Engineer: A histidine, flanked by arginines and a hydrophobic patch, marks the site on our target, a TIGR01244 family phosphatase from Alphaproteobacteria.

The target sequence is: MSADTARLPAALRQVANGIFVSGQVLPEHVAALAEAGYTTIICNRPDHEAPGQPTAAEIEAEAGKQGIAFYFVPVGQAGITRDMVDTMQKALSEADGLVLAYCRSGARSAHMCTFARP

The starting minibinder, 89 residues long, is: SFKKIIKKFKKFMKEIKKDPKVYSERLPEYIKIYNDISNYLKKDGPEAARKFTDSAPKLYSEVIKKDLSEKEIVKLIAKLVGVKKIPLN

The two are predicted to dock like this:
Amino acid sequence: MSADTARLPAALRQVANGIFVSGQVLPEHVAALAEAGYTTIICNRPDHEAPGQPTAAEIEAEAGKQGIAFYFVPVGQAGITRDMVDTMQKALSEADGLVLAYCRSGARSAHMCTFARP
Amino acid sequence: SFKKIIKKFKKFMKEIKKDPKVYSERLPEYIKIYNDISNYLKKDGPEAARKFTDSAPKLYSEVIKKDLSEKEIVKLIAKLVGVKKIPLN
Repeated sequence: MSADTARLPAALRQVANGIFVSGQVLPEHVAALAEAGYTTIICNRPDHEAPGQPTAAEIEAEAGKQGIAFYFVPVGQAGITRDMVDTMQKALSEADGLVLAYCRSGARSAHMCTFARP
Repeated sequence: SFKKIIKKFKKFMKEIKKDPKVYSERLPEYIKIYNDISNYLKKDGPEAARKFTDSAPKLYSEVIKKDLSEKEIVKLIAKLVGVKKIPLN
């Protein structure tokens, strides 16, 4: 099989030691993320932002098959709460390996990582 | 007022530049500033507020890096969220 360019989410980039952000994760990306050492996936994208968008539950199910911890912390028009930042901090602090946080482009995820890091 | 929010935002970004621990030590203030900007932008429609959530990292980075004036910050926000002009009263 030769799906190397389709194995990982678009716009994947490092924002801190062991912490990466990306655009939308697809179900078919999750196994490759596990192979690459990711142990935590954080979804910062509300469901139903675009047609054809996999739901957080669909990605959570795939993460579960791989033993990847999954957190749903959607960032939308309702703003940001203390609980959302606390959840991000917990996810980042408890990770055993690489962390991937995603939204539409990774931008919201990068910003949430800023809120959650000392 | 929006001018007051932007003044607080600019001051907060300067403090973060001096001491990055400001994020953790004053998290409620940071959350409030972020939400105040987002809520103000809802006046230009929900899309402007949503675009702010997508653009905030670039906004914060530019403000820290370039030491932008209040007027420059507002112009950058308007550009990033796709609105014509945001008055700074």

Analyst: That histidine is H111, and the binder faces it mainly with helices 3 and 4. Every structure and effect I describe is computed, not measured. Each step is compared with the working design, the best variant up to that point.

Engineer: Does Y30T+N35I make the binder stick better to the target?

Analyst: No, it makes predicted binding worse. On binder helix 3, Y30 hydrogen-bonds to target H111 and rests against F115, while N35 hydrogen-bonds to the backbone of target I80. Threonine has little reach and an isoleucine side chain cannot hydrogen-bond, so either could be responsible. The variant has no reliable placement on the target.

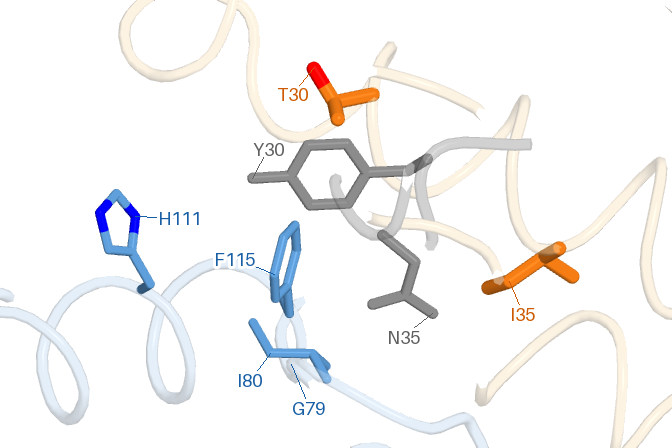
Y30T+N35I is shown near target I80, H111 and F115, with old side chains gray, new ones orange and target residues blue. Throughout, dashed lines are the polar contacts of just the one model drawn; the text goes by what most predictions agree on, which may be fewer bonds.

Engineer: Does R50D leave binding intact?

Analyst: No, it is predicted to impair binding. R50, on binder helix 4, lies near the like charge of target R104, so an acid might seem a natural fit. Yet the variant's position is uncertain, and the contacts don't explain the loss.

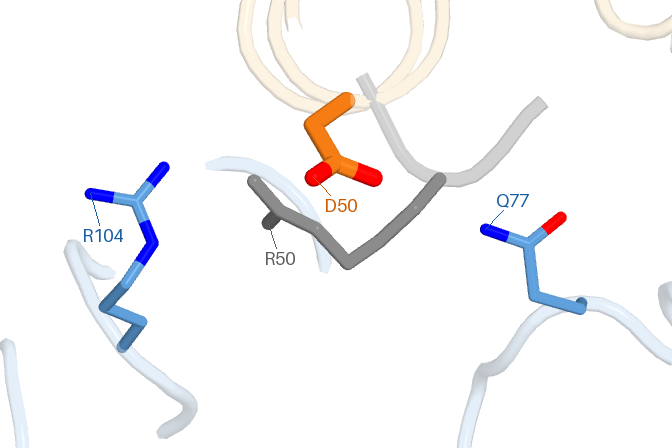
R50D is shown with target Q77 and R104.

Engineer: What happens to binding if we go with T53I?

Analyst: Predicted binding gets weaker. T53, on helix 4, sits against target V75 and R108. Isoleucine keeps the branched shape but adds bulk and drops the hydroxyl, which may suit a spot beside an arginine less well.

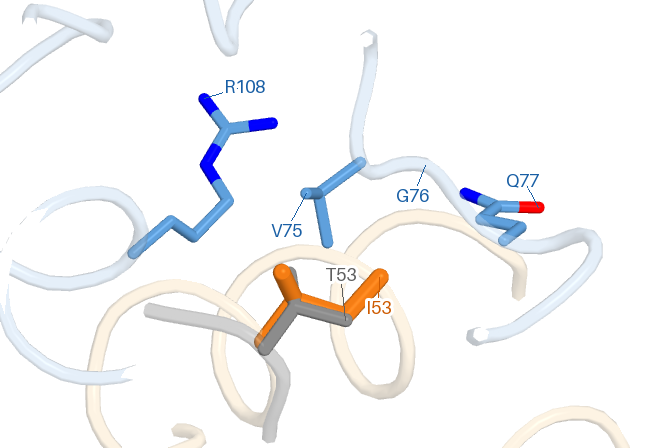
T53I appears among target V75, G76, Q77 and R108.

Engineer: Does Y34F improve complementarity at the interface?

Analyst: No, modelled binding worsens. Y34, on helix 3, nestles among target I80, H111 and F115. Phenylalanine removes only the hydroxyl, suggesting that the polar tip matters, though no hydrogen bond from it shows up to explain why.

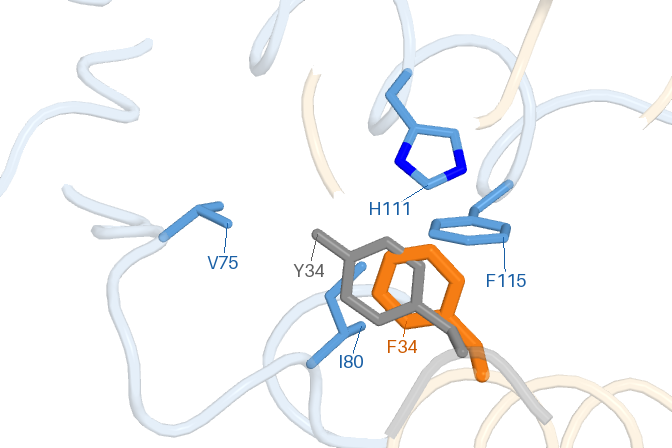
Y34F is drawn with target V75, I80, H111 and F115.

Engineer: Does binding get tighter with D54W?

Analyst: No, it is expected to get worse. D54, on helix 4, forms salt bridges with target R104 and R108. Tryptophan puts a large neutral ring in place of that charge, and losing the pairing is the likely cost.

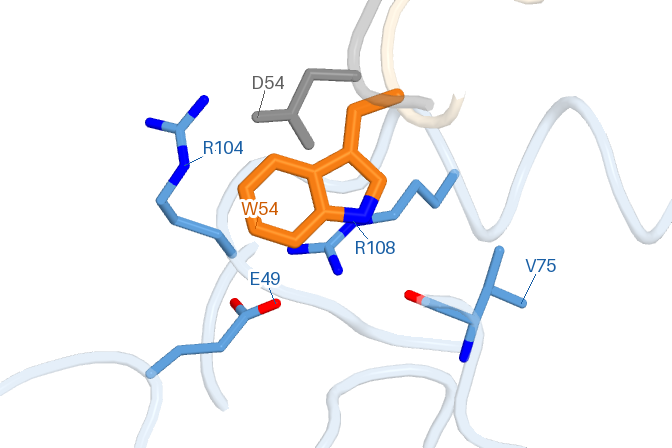
D54W is laid onto the earlier design's pose, near target V75, R104 and R108.

Engineer: Does binding survive Y23N intact?

Analyst: No, computed binding suffers. Y23, on helix 2, leans on target T114. Asparagine is shorter and more polar, so it plausibly offers that threonine less nonpolar surface, but the complex is too uncertain to confirm this.

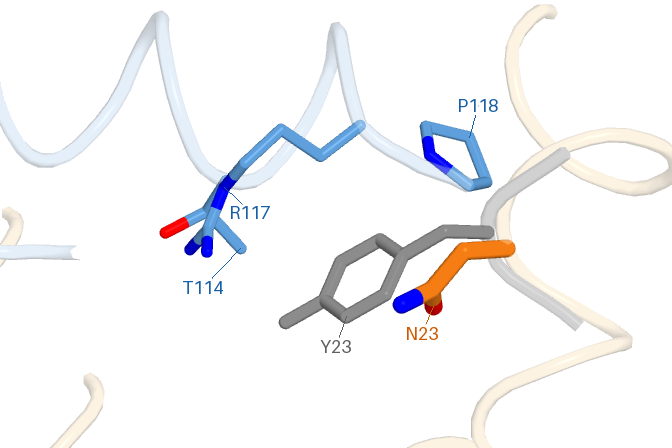
Y23N is shown beside target T114, R117 and P118.

Engineer: What does P46D do to binding?

Analyst: It weakens it in the prediction. P46, on helix 4, only grazes target Q77, so lost contact explains little. Proline's rigidity may help shape this part of the helix, or the added charge may be unwelcome.

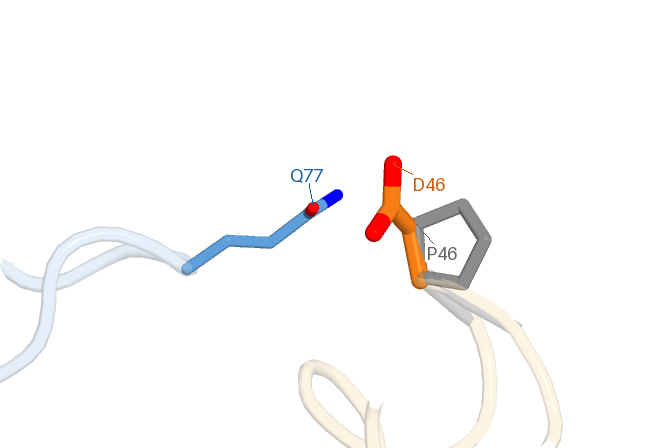
P46D is overlaid on the earlier design's pose beside target Q77.

Engineer: Does P57Y give a better fit to the target?

Analyst: No, predicted binding worsens. P57, on helix 4, tucks its compact ring against target A107 and H111. Tyrosine needs much more room and could push the two helical surfaces apart.

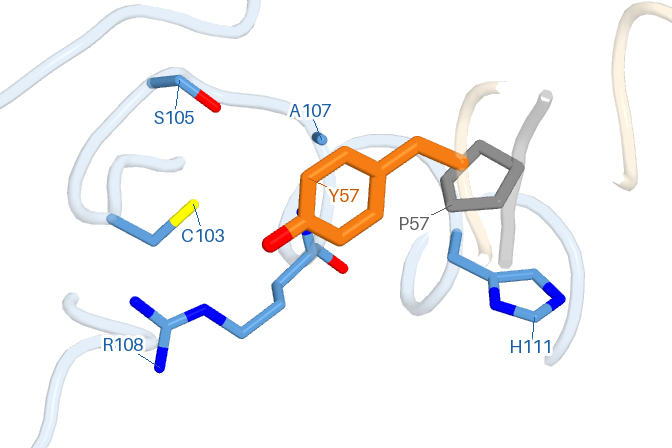
P57Y is laid onto the earlier design's pose, with target A107, R108 and H111.

Engineer: Does Y60K help the binder hold on?

Analyst: No, modelled binding is worse. Y60, on helix 4, lies against target H111. Lysine trades an aromatic face for a flexible, positive chain, probably a poorer partner for the histidine ring on an arginine-rich surface.

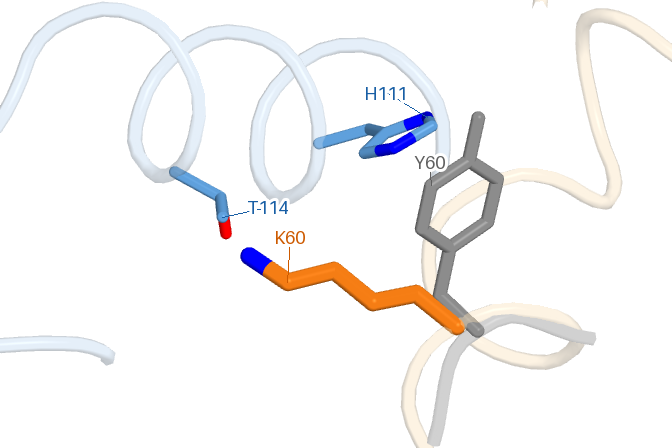
Y60K is overlaid on the earlier design's pose near target H111 and T114.

Engineer: Does A56T preserve binding?

Analyst: No, it is predicted to impair it. A56, on helix 4, also touches target H111. Threonine is larger and less comfortable in a helix, so crowding or local strain could account for the result.

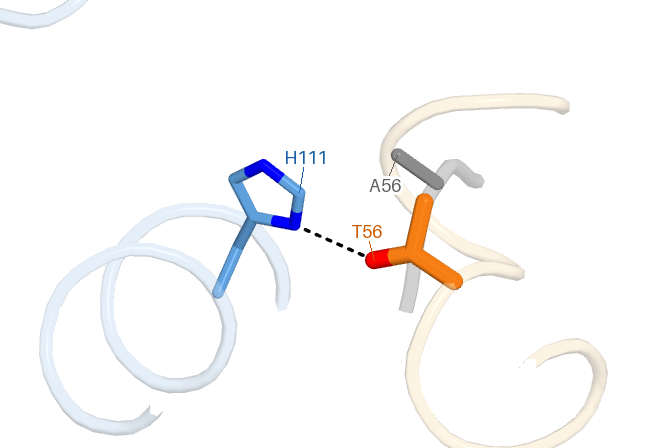
A56T is shown next to target H111.

Engineer: What happens with P46N+P57T?

Analyst: Computed binding gets weaker. Helix 4 loses both the proline that brushes target Q77 and the one that meets A107 and H111. Each position has also fared worse with another replacement, which hints that the prolines are useful, but this step can't apportion the loss.

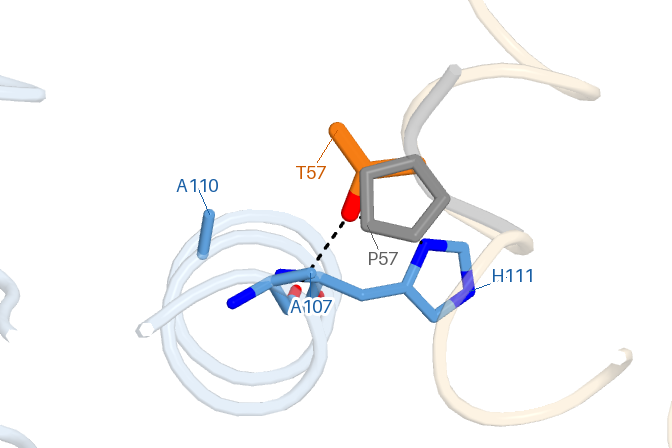
P57T is shown with target A107, A110 and H111.

Engineer: Does T53L+D54S improve complementarity?

Analyst: No, binding is expected to worsen. Leucine enlarges the side chain facing target V75 and R108, while serine cannot make the salt bridges to R104 and R108. Either could hurt, in line with T53I and D54W. The starting sequence remains the working design.

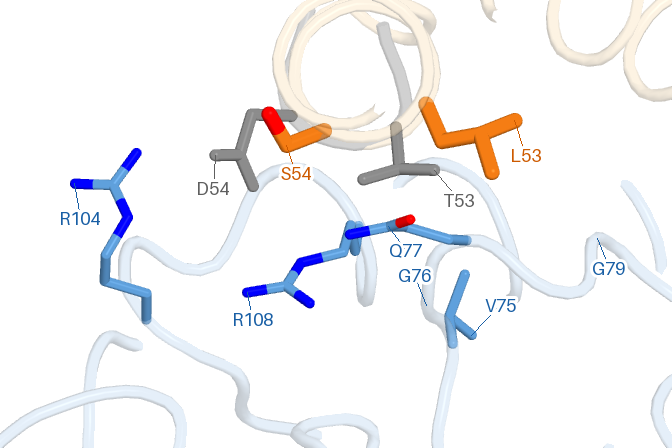
T53L+D54S is laid onto the earlier design's pose, near target V75, G76, R104 and R108.

Engineer: Does Y23I+P28D make the binder stick better?

Analyst: Yes, it improves predicted binding. On helix 3, P28 hardly reaches target R82, whereas D28 forms a salt bridge with it. On helix 2, I23 keeps only a trace of tyrosine's contact with target T114. Elsewhere, binder I31 gains contact with target F115, the backbone of binder P46 hydrogen-bonds to target Q77, and binder R50 is no longer close to target R104. The salt bridge is an appealing explanation, but neither mutation is tested alone. Both enter the working design.

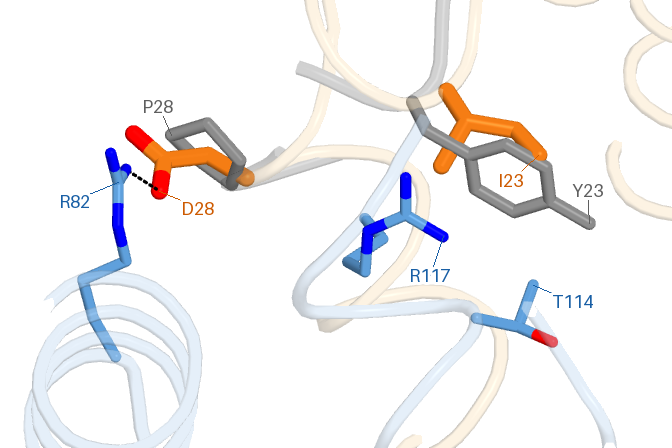
Y23I+P28D is shown with target R82, T114 and R117.

Engineer: Does D54Y+Y60Q leave binding intact?

Analyst: No, modelled binding is impaired. Helix 4 gives up both the acid paired with target R104 and R108 and the ring against H111. Both losses plausibly matter, though the variant has no dependable pose to inspect.

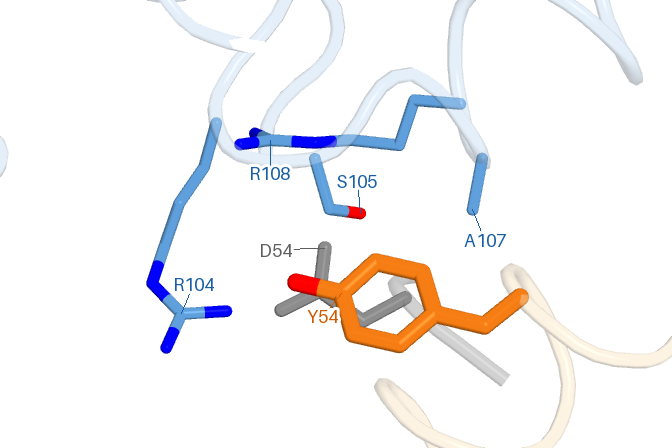
D54Y is drawn with target R104, S105, A107 and R108.

Engineer: What happens to binding if we choose L27Y?

Analyst: It is predicted to get far weaker. L27, on helix 3, fits against target R82 and V85. Leucine suits the valine and the nonpolar stem of the arginine, whereas a long, rigid tyrosine may not fit the space.

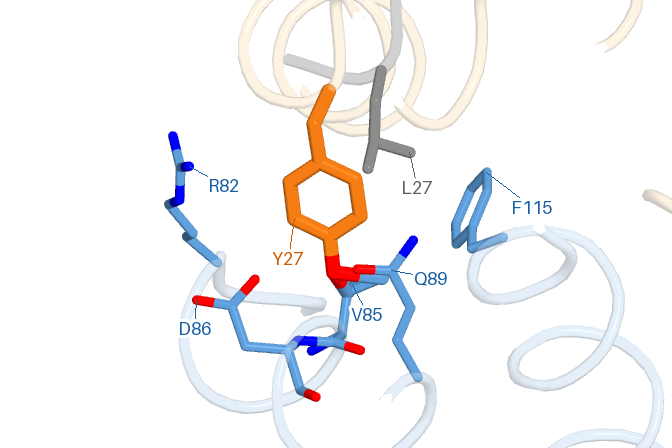
L27Y appears among target R82, V85, Q89 and F115.

Engineer: Does L27F make the surfaces more complementary?

Analyst: No, predicted binding is again far worse. Neither aromatic variant settles convincingly on the target. Phenylalanine has no hydroxyl, so the shared problem is probably the ring's size or shape beside target R82 and V85. Leucine stays.

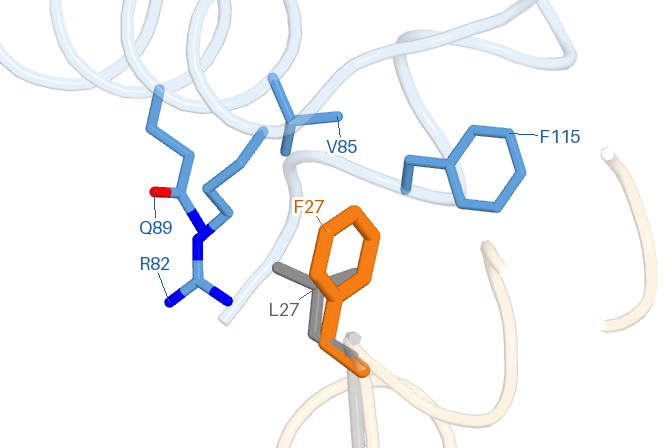
L27F appears among target R82, V85, Q89 and F115.

Engineer: With Y23I+P28D in place, does R50D make the binder stick better?

Analyst: Yes, computed binding improves. In this background R50 just skims target Q77, and D50 settles against it. The same mutation is unfavorable in the starting design, so its effect depends on the rest of the binder. Perhaps Y23I+P28D seats helix 4 where a short acid can engage the glutamine. R50D joins the working design.

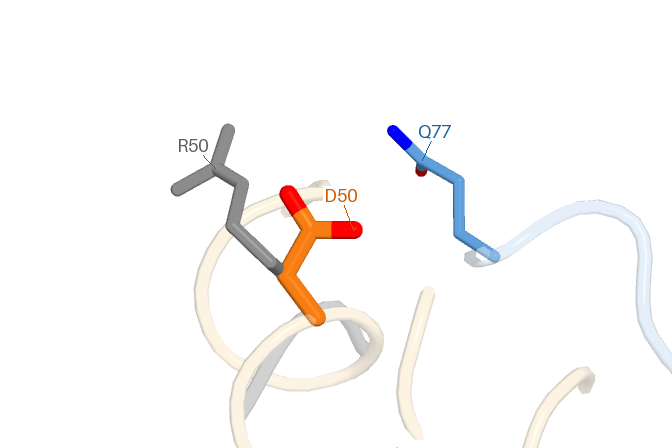
R50D is shown beside target Q77.

Engineer: Does Y30F keep binding intact?

Analyst: No, it is predicted to impair it severely. Either ring on helix 3 contacts target F115, but the interface shifts elsewhere. Binder D54 gains contact with target A107, A56 meets H111, and Y60 hydrogen-bonds to that histidine. Meanwhile binder K42 and D50 lose their packing against target Q77, as does T53 against G76. I infer that loosening this target loop outweighs the gains, though why the hydroxyl matters is unclear. Tyrosine stays.

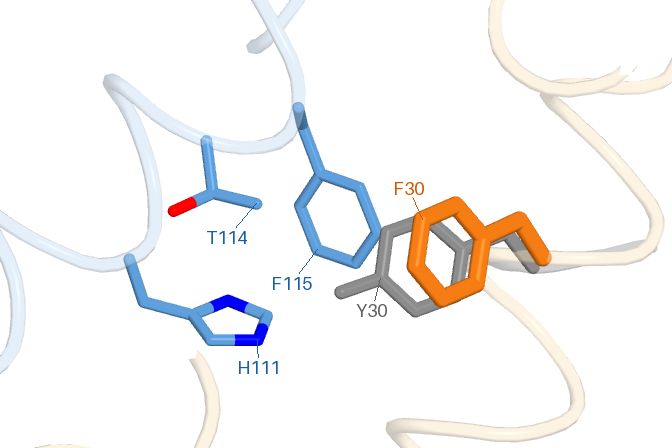
Y30F is drawn with target H111, T114 and F115.

Engineer: What happens to binding with S38L?

Analyst: It improves greatly in the prediction. S38, on helix 3, scarcely reaches target Q77, while L38 rests against it. Leucine probably covers the glutamine's nonpolar stem, and it also favors a helix more than serine does. The mutation is kept.

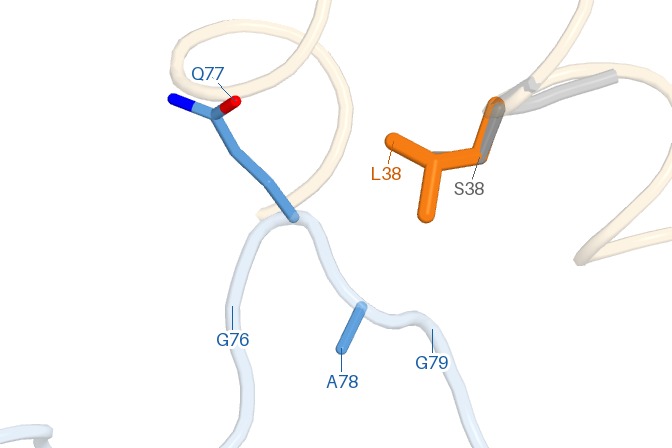
S38L is shown along target G76, Q77, A78 and G79.

Engineer: Which design comes out best overall?

Analyst: The one carrying Y23I+P28D+S38L+R50D, which has a confidently modelled interface and is predicted to bind far better than the start.

Its sequence is: SFKKIIKKFKKFMKEIKKDPKVISERLDEYIKIYNDILNYLKKDGPEAADKFTDSAPKLYSEVIKKDLSEKEIVKLIAKLVGVKKIPLN

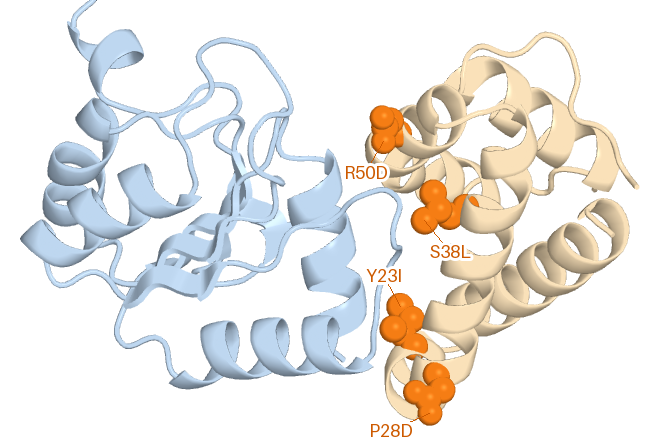
The whole final complex is shown with the target pale blue, the binder pale orange and the side chains that differ from the start as orange spheres.

Engineer: What does this target want from a binder?

Analyst: The predictions favor acids facing its arginines, with binder D54 between target R104 and R108, and binder D28 at R82, although D28's benefit is only seen together with I23. For the hydrophobic patch of target I80, V85 and F115, they favor aliphatic L27 and I31 alongside Y30 and Y34, both with their hydroxyls. Target H111 is best met by binder Y34, compact P57 and aromatic Y60, with a small alanine nearby at 56.

They also favor a close wrap around the target loop bearing Q77. Binder L38 and A49 supply nonpolar contact with that glutamine, while K42, D50 and the backbone of P46 supply hydrogen bonds. On either side, binder T53 meets target G76, and N35 hydrogen-bonds to the backbone of I80.

On the binder, the predictions disfavor aromatic rings at 27, extra bulk at 53, 56 or 57, a neutral residue at 54, lysine at 60, asparagine at 23, and the replacements tried for either helix 4 proline. Even a plausible charge swap needs judging in context, since D50 is predicted to help only once Y23I+P28D is present.